# Mutating an antibody Fv against a DUF910 protein

The starting design was an antibody Fv set against a largely helical surface of a DUF910 domain-containing protein from Lactobacillaceae. Every structure and binding outcome here was computed, and none came from an assay.

Target sequence: MKTLYDVQQLLKKFDIYVYVGKRLWDIEVMALELDHLHDAQVITHKEFIQAKLILNREHRVEEKNESRGSNLGKEINRN

Starting design: VH: EVQLQQSGPELEKPGASVKISCKASGYDFTMFLMNWVKQSNGKSLEWIGNIYPGRGFTSYNQKFKGRATLTVDKSSSTAYMQLKSLTSEDSAVYYCARQRLVTGALDYWGQGTTLTVSS VL: DIQMTQSPASLSASVGETVTITCRASKNIANFLAWYQQKQGKSPQLLVYNANRLAEGVPSRFSGSGSGTQFSLKINSLQPEDFGSYYCQHGDSVTPTFGGGTKLEIK

Numbering runs sequentially along each chain, without an antibody numbering scheme. Heavy-chain Tyr52, Phe57 and Leu101 gathered around target Leu32, while heavy-chain Arg100 formed a salt bridge with target Glu63. Light-chain CDR-L1 lay along target Ile49, Lys52, Leu53 and Asn56, and CDR-L3 met target Asp35, His36 and Asp39.

## Light-chain p.Asn31Trp

The binder bearing p.Asn31Trp was predicted to stick to the target far worse than the running best, then the starting design. In CDR-L1, Asn31 had only grazed target Leu53 and Asn56. Tryptophan rested against Leu53, but target Lys52 switched its hydrogen bond from the backbone of heavy-chain Val102 to that of light-chain Gly91. The large ring may have shifted the neighboring loops.

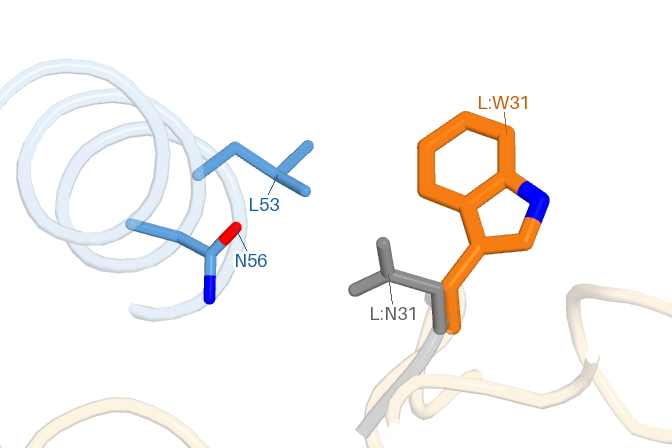
Light-chain p.Asn31Trp beside target Leu53 and Asn56, with the old side chain gray, the new one orange and target residues blue. Dashes in these pictures mark polar contacts in a single prediction; the description keeps to bonds found in a majority of the models.

## Heavy-chain p.Tyr52Phe

The modeled complex suggested that p.Tyr52Phe loosened binding relative to the running best. Without its hydroxyl, this CDR-H2 ring kept target Leu32 and added Val29. CDR-H3 gained hydrogen bonds to target Glu28 and His59 while losing one to Lys52. These contacts do not readily explain the decline.

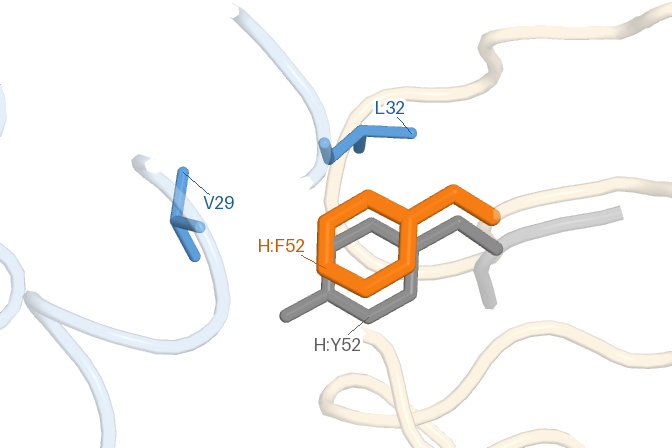
Heavy-chain p.Tyr52Phe with target Val29 and Leu32.

## Light-chain p.Phe32Leu

The p.Phe32Leu mutant was predicted to engage the target less strongly than the running best did. Phe32 in CDR-L1 had spanned target Lys52, Leu53 and Asn56, whereas leucine reached only Lys52. Light-chain Asn50 gained a hydrogen bond to target Asn56, and heavy-chain Val102 lost its bond to target Lys52. A broad ring probably covers this stretch of helix better.

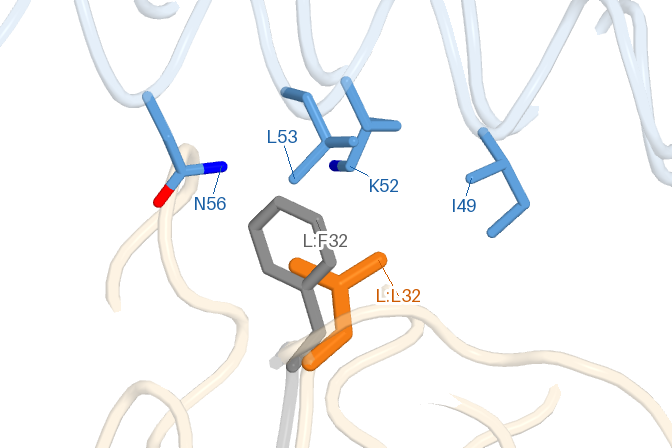
Light-chain p.Phe32Leu with target Ile49, Lys52, Leu53 and Asn56.

## Light-chain p.Asn50Gln + p.Gly91Tyr

Carrying p.Asn50Gln + p.Gly91Tyr, the binder fell far short of the running best in predicted binding. Asn50 in CDR-L2 had brushed target Asn56, and Gly91 in CDR-L3 had brushed target Lys52. The mutant could not be placed reliably on the target, so its contacts are unknown. Crowding by larger side chains is plausible, but neither mutation can be singled out.

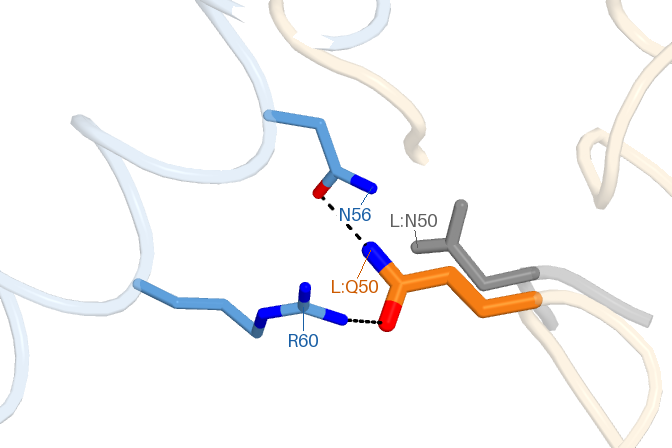
Light-chain p.Asn50Gln with target Asn56 and Arg60.

## Light-chain p.Asn31Ile

Under p.Asn31Ile, predicted affinity moved upward, and this mutant became the running best. Isoleucine turned asparagine's glancing touch on target Leu53 into a hydrophobic contact, and light-chain Asn50 gained a hydrogen bond to target Asn56. Tryptophan had reached the same leucine, so the site seems to favor a nonpolar side chain only if it is compact.

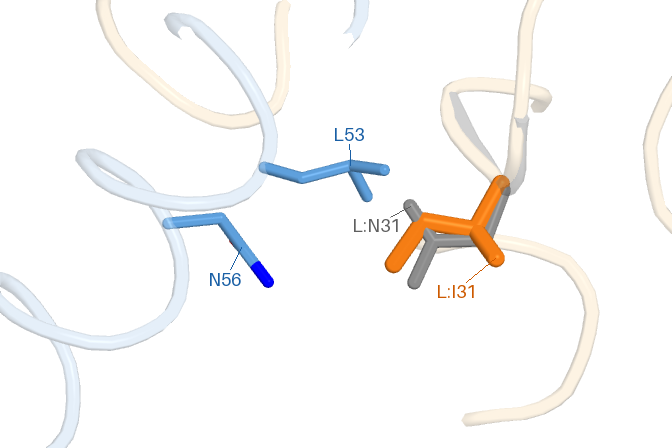
Light-chain p.Asn31Ile with target Leu53 and Asn56.

## Light-chain p.Val94Gly

With p.Val94Gly, the binder was expected to hold the target far worse than the running best, which now carried light-chain Ile31. Val94 had nestled against target Asp35, His36 and Asp39, while glycine only skimmed Asp35. Light-chain Ser93 also lost its backbone hydrogen bond to that aspartate. Removing the side chain likely both uncovered the helix and slackened CDR-L3.

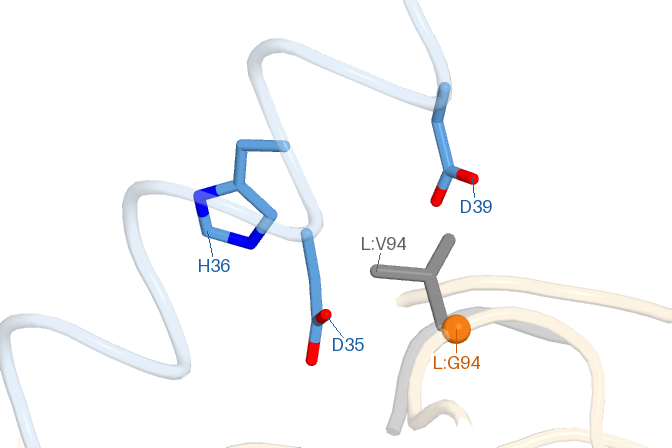
Light-chain p.Val94Gly with target Asp35, His36 and Asp39.

## Heavy-chain p.Asp107Trp + light-chain p.Tyr49Trp

In the model, p.Asp107Trp + p.Tyr49Trp weakened binding compared with the running best. Heavy-chain position 107, in CDR-H3, had no lasting target contact before or after. Light-chain Tyr49, a framework residue, had hydrogen-bonded to the backbone of target Asn79, whereas tryptophan just grazed target Arg60. That lost bond may have mattered, though the mutations were not separated.

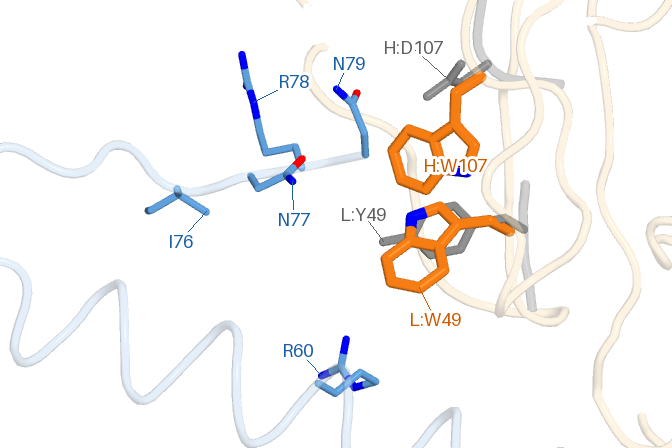
Light-chain p.Tyr49Trp and heavy-chain p.Asp107Trp with target Arg60 and Ile76 through Asn79.

## Light-chain p.Ser93Arg

The p.Ser93Arg mutant engaged the target far less strongly than the running best in the prediction. Ser93 in CDR-L3 had hydrogen-bonded to target Asp35 through both backbone and side chain. Arginine replaced those bonds with a salt bridge, but also brought its positive charge close to target Lys52. Light-chain Ala30 lost target Ile49, and light-chain Val94 lost target His36. Repulsion and bulk probably outweighed the new charge pair.

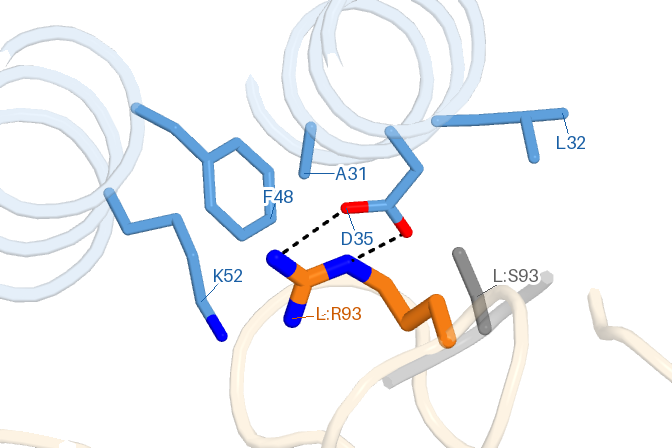
Light-chain p.Ser93Arg with target Ala31, Leu32, Asp35, Phe48 and Lys52.

## Heavy-chain p.Leu101Tyr

The binder carrying p.Leu101Tyr underperformed the running best in computed binding. Leu101 in CDR-H3 had leaned on target Glu28. Tyrosine touched both Glu28 and Leu32 and added backbone hydrogen bonds to target Glu28 and Lys52. The richer contacts leave the result unexplained, although the ring may have fitted awkwardly.

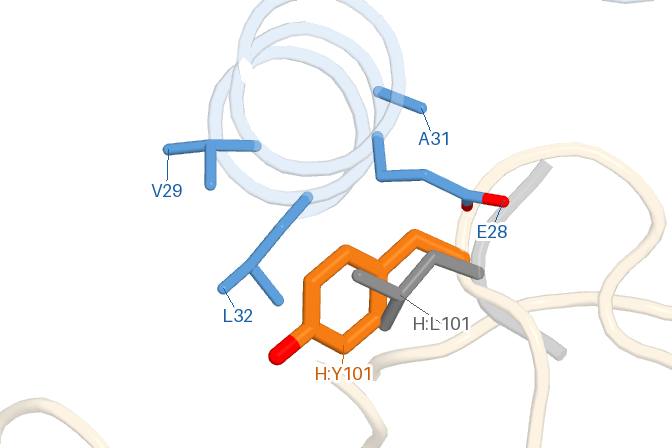
Heavy-chain p.Leu101Tyr with target Glu28, Val29, Ala31 and Leu32.

## Heavy-chain p.Tyr108Leu

Under p.Tyr108Leu, predicted affinity hardly moved, and the running best stayed. Tyr108 in CDR-H3 had lain against target Arg78 and hydrogen-bonded to it, while leucine made no consistent contact. This interaction near the target's C-terminus apparently contributed little.

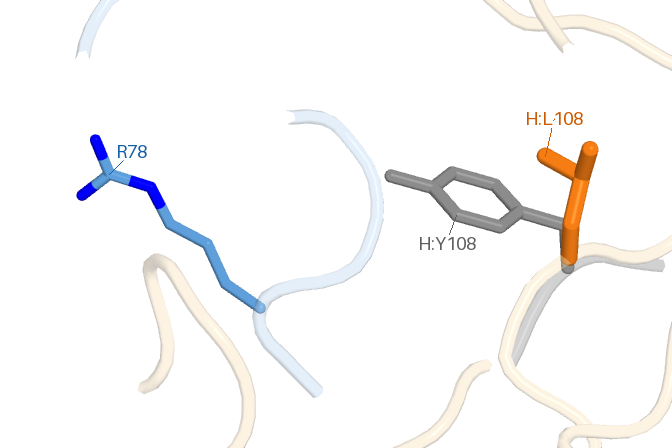
Heavy-chain p.Tyr108Leu with target Arg78.

## Heavy-chain p.Gly54Tyr + p.Leu101Ile

The binder bearing p.Gly54Tyr + p.Leu101Ile was predicted to stick better than the running best, and took its place with both mutations. In CDR-H2, Gly54 had made no stable contact, but tyrosine reached Val20 in a target loop. In CDR-H3, isoleucine extended leucine's contact with target Glu28 to Ala31 and Leu32, and its backbone bonded to Glu28. Heavy-chain Tyr52 also picked up target Val29. Broader nonpolar coverage may explain the gain, but neither mutation was tried alone.

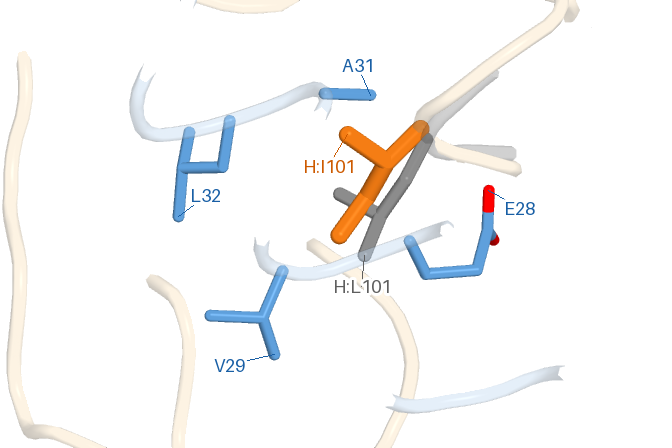
Heavy-chain p.Leu101Ile with target Glu28, Val29, Ala31 and Leu32.

## Heavy-chain p.Asp28Pro + p.Tyr52His

The modeled complex suggested that p.Asp28Pro + p.Tyr52His greatly loosened binding versus the new running best. In CDR-H1, proline gave up aspartate's faint touch on target Trp25. Histidine at 52 kept target Leu32 but lost Val29. Heavy-chain Tyr54, Phe57 and Ile101 also lost contact with target Val20, Leu32 and Glu28, respectively. The smaller, more polar ring or the proline's rigid backbone could have unsettled this cluster.

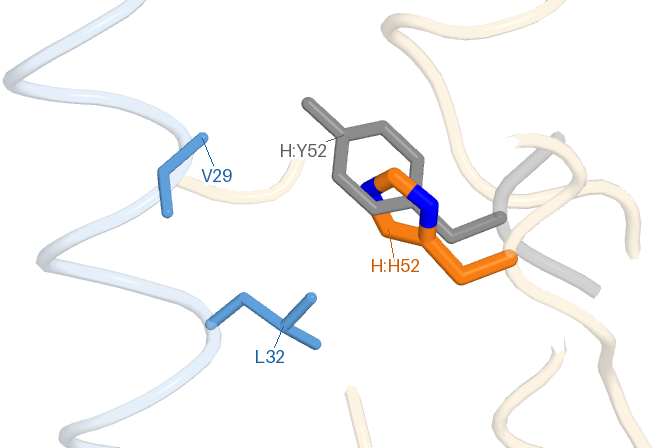
Heavy-chain p.Tyr52His with target Val29 and Leu32.

## Heavy-chain p.Met31Ile

The p.Met31Ile mutant was computed to engage the target much less strongly than the running best did. Met31 in CDR-H1 had bridged target Val20 and Trp25. Isoleucine kept only Trp25, and heavy-chain Phe57 slipped off target Leu32. Methionine's long, flexible chain probably spans a gap that a shorter, branched one cannot.

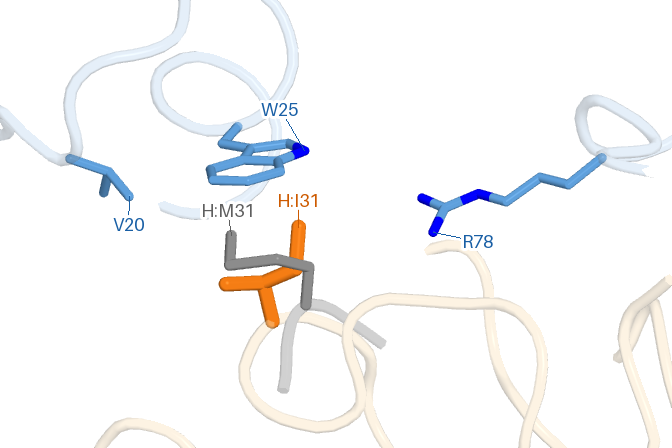
Heavy-chain p.Met31Ile with target Val20, Trp25 and Arg78.

## Heavy-chain p.Tyr54Leu + p.Ile101Tyr

Carrying p.Tyr54Leu + p.Ile101Tyr, the binder trailed the running best by a wide margin in predicted binding. Leucine at 54 lost target Val20, and tyrosine at 101 kept target Glu28 and Leu32 but lost Ala31. Heavy-chain Arg100 gained a salt bridge to target Glu28, yet heavy-chain Tyr52 left target Val29 and heavy-chain Phe57 left target Leu32 and His36. Tyrosine at 101 had already fared worse than leucine, so it may share the blame.

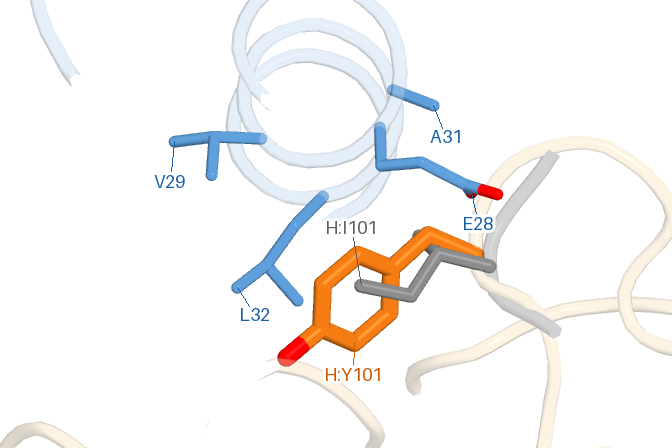
Heavy-chain p.Ile101Tyr with target Glu28, Val29, Ala31 and Leu32.

## Heavy-chain p.Phe57Leu + light-chain p.Asp92Ser

Under p.Phe57Leu + p.Asp92Ser, expected affinity stayed about level, and the running best was kept. In CDR-H2, leucine only brushed target His36, where phenylalanine had covered Leu32 and His36. In CDR-L3, serine removed a negative charge near target Asp35 and bonded through its backbone to target Lys52. CDR-H3 also gained backbone bonds to that lysine, while light-chain Ser93 lost its backbone bond to target Asp35. Gains and losses may have canceled.

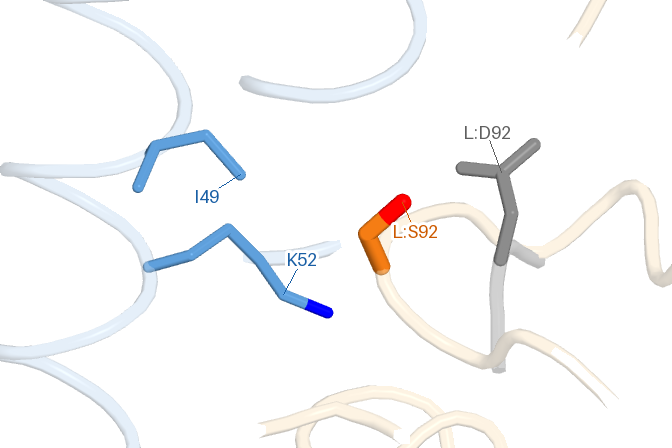
Light-chain p.Asp92Ser with target Ile49 and Lys52, the old binder superimposed on the new pose.

## Light-chain p.Arg53Ile

The binder bearing p.Arg53Ile was predicted to stick about as well as the running best, which was retained. Arg53 in CDR-L2 had rested against target Arg60 despite their like charges, and isoleucine made only slight contact. Relief from repulsion may have offset the lost packing, or this position may matter little.

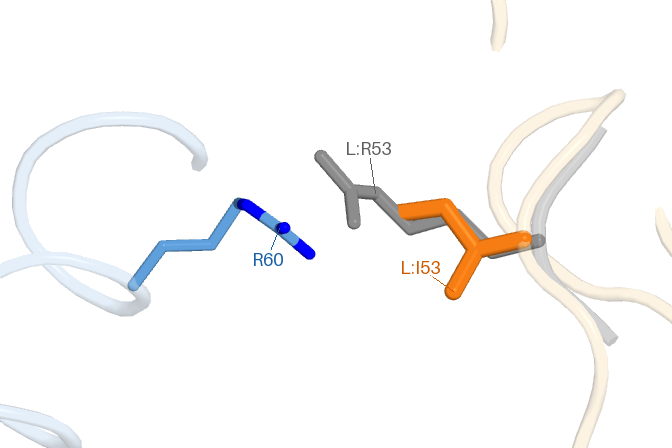
Light-chain p.Arg53Ile with target Arg60.

## The resulting design and what this target wants

The best design combined light-chain p.Asn31Ile with heavy-chain p.Gly54Tyr + p.Leu101Ile. It was predicted to bind far better than the starting design, with a confidently modeled interface.

Final design: VH: EVQLQQSGPELEKPGASVKISCKASGYDFTMFLMNWVKQSNGKSLEWIGNIYPYRGFTSYNQKFKGRATLTVDKSSSTAYMQLKSLTSEDSAVYYCARQRIVTGALDYWGQGTTLTVSS VL: DIQMTQSPASLSASVGETVTITCRASKNIAIFLAWYQQKQGKSPQLLVYNANRLAEGVPSRFSGSGSGTQFSLKINSLQPEDFGSYYCQHGDSVTPTFGGGTKLEIK

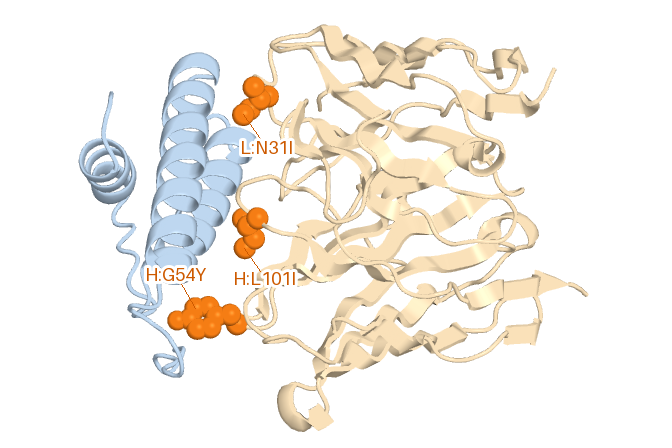
The whole final complex, with the target pale blue, the binder pale orange and side chains that differ from the start as orange spheres.

On the heavy chain, the predictions favored close, largely nonpolar coverage of target Val20, Trp25 and the helix from Glu28 to Leu32. That meant a long, flexible methionine at 31, tyrosine at 52, and the pairing of aromatic Tyr54 with branched Ile101. On the light chain, they favored compact Ile31 and aromatic Phe32 against target Leu53, with small, polar Ser93 bonding to target Asp35 and Val94 covering the helix beside it.

The predictions argued against bulky rings at light-chain 31 and heavy-chain 101, arginine at light-chain 93 near target Lys52, and trimming light-chain Phe32 or Val94. Heavy-chain 108 and light-chain 53 each tolerated an aliphatic replacement. Throughout, side chains that suited the available space seemed to matter more than simply adding hydrogen bonds or salt bridges.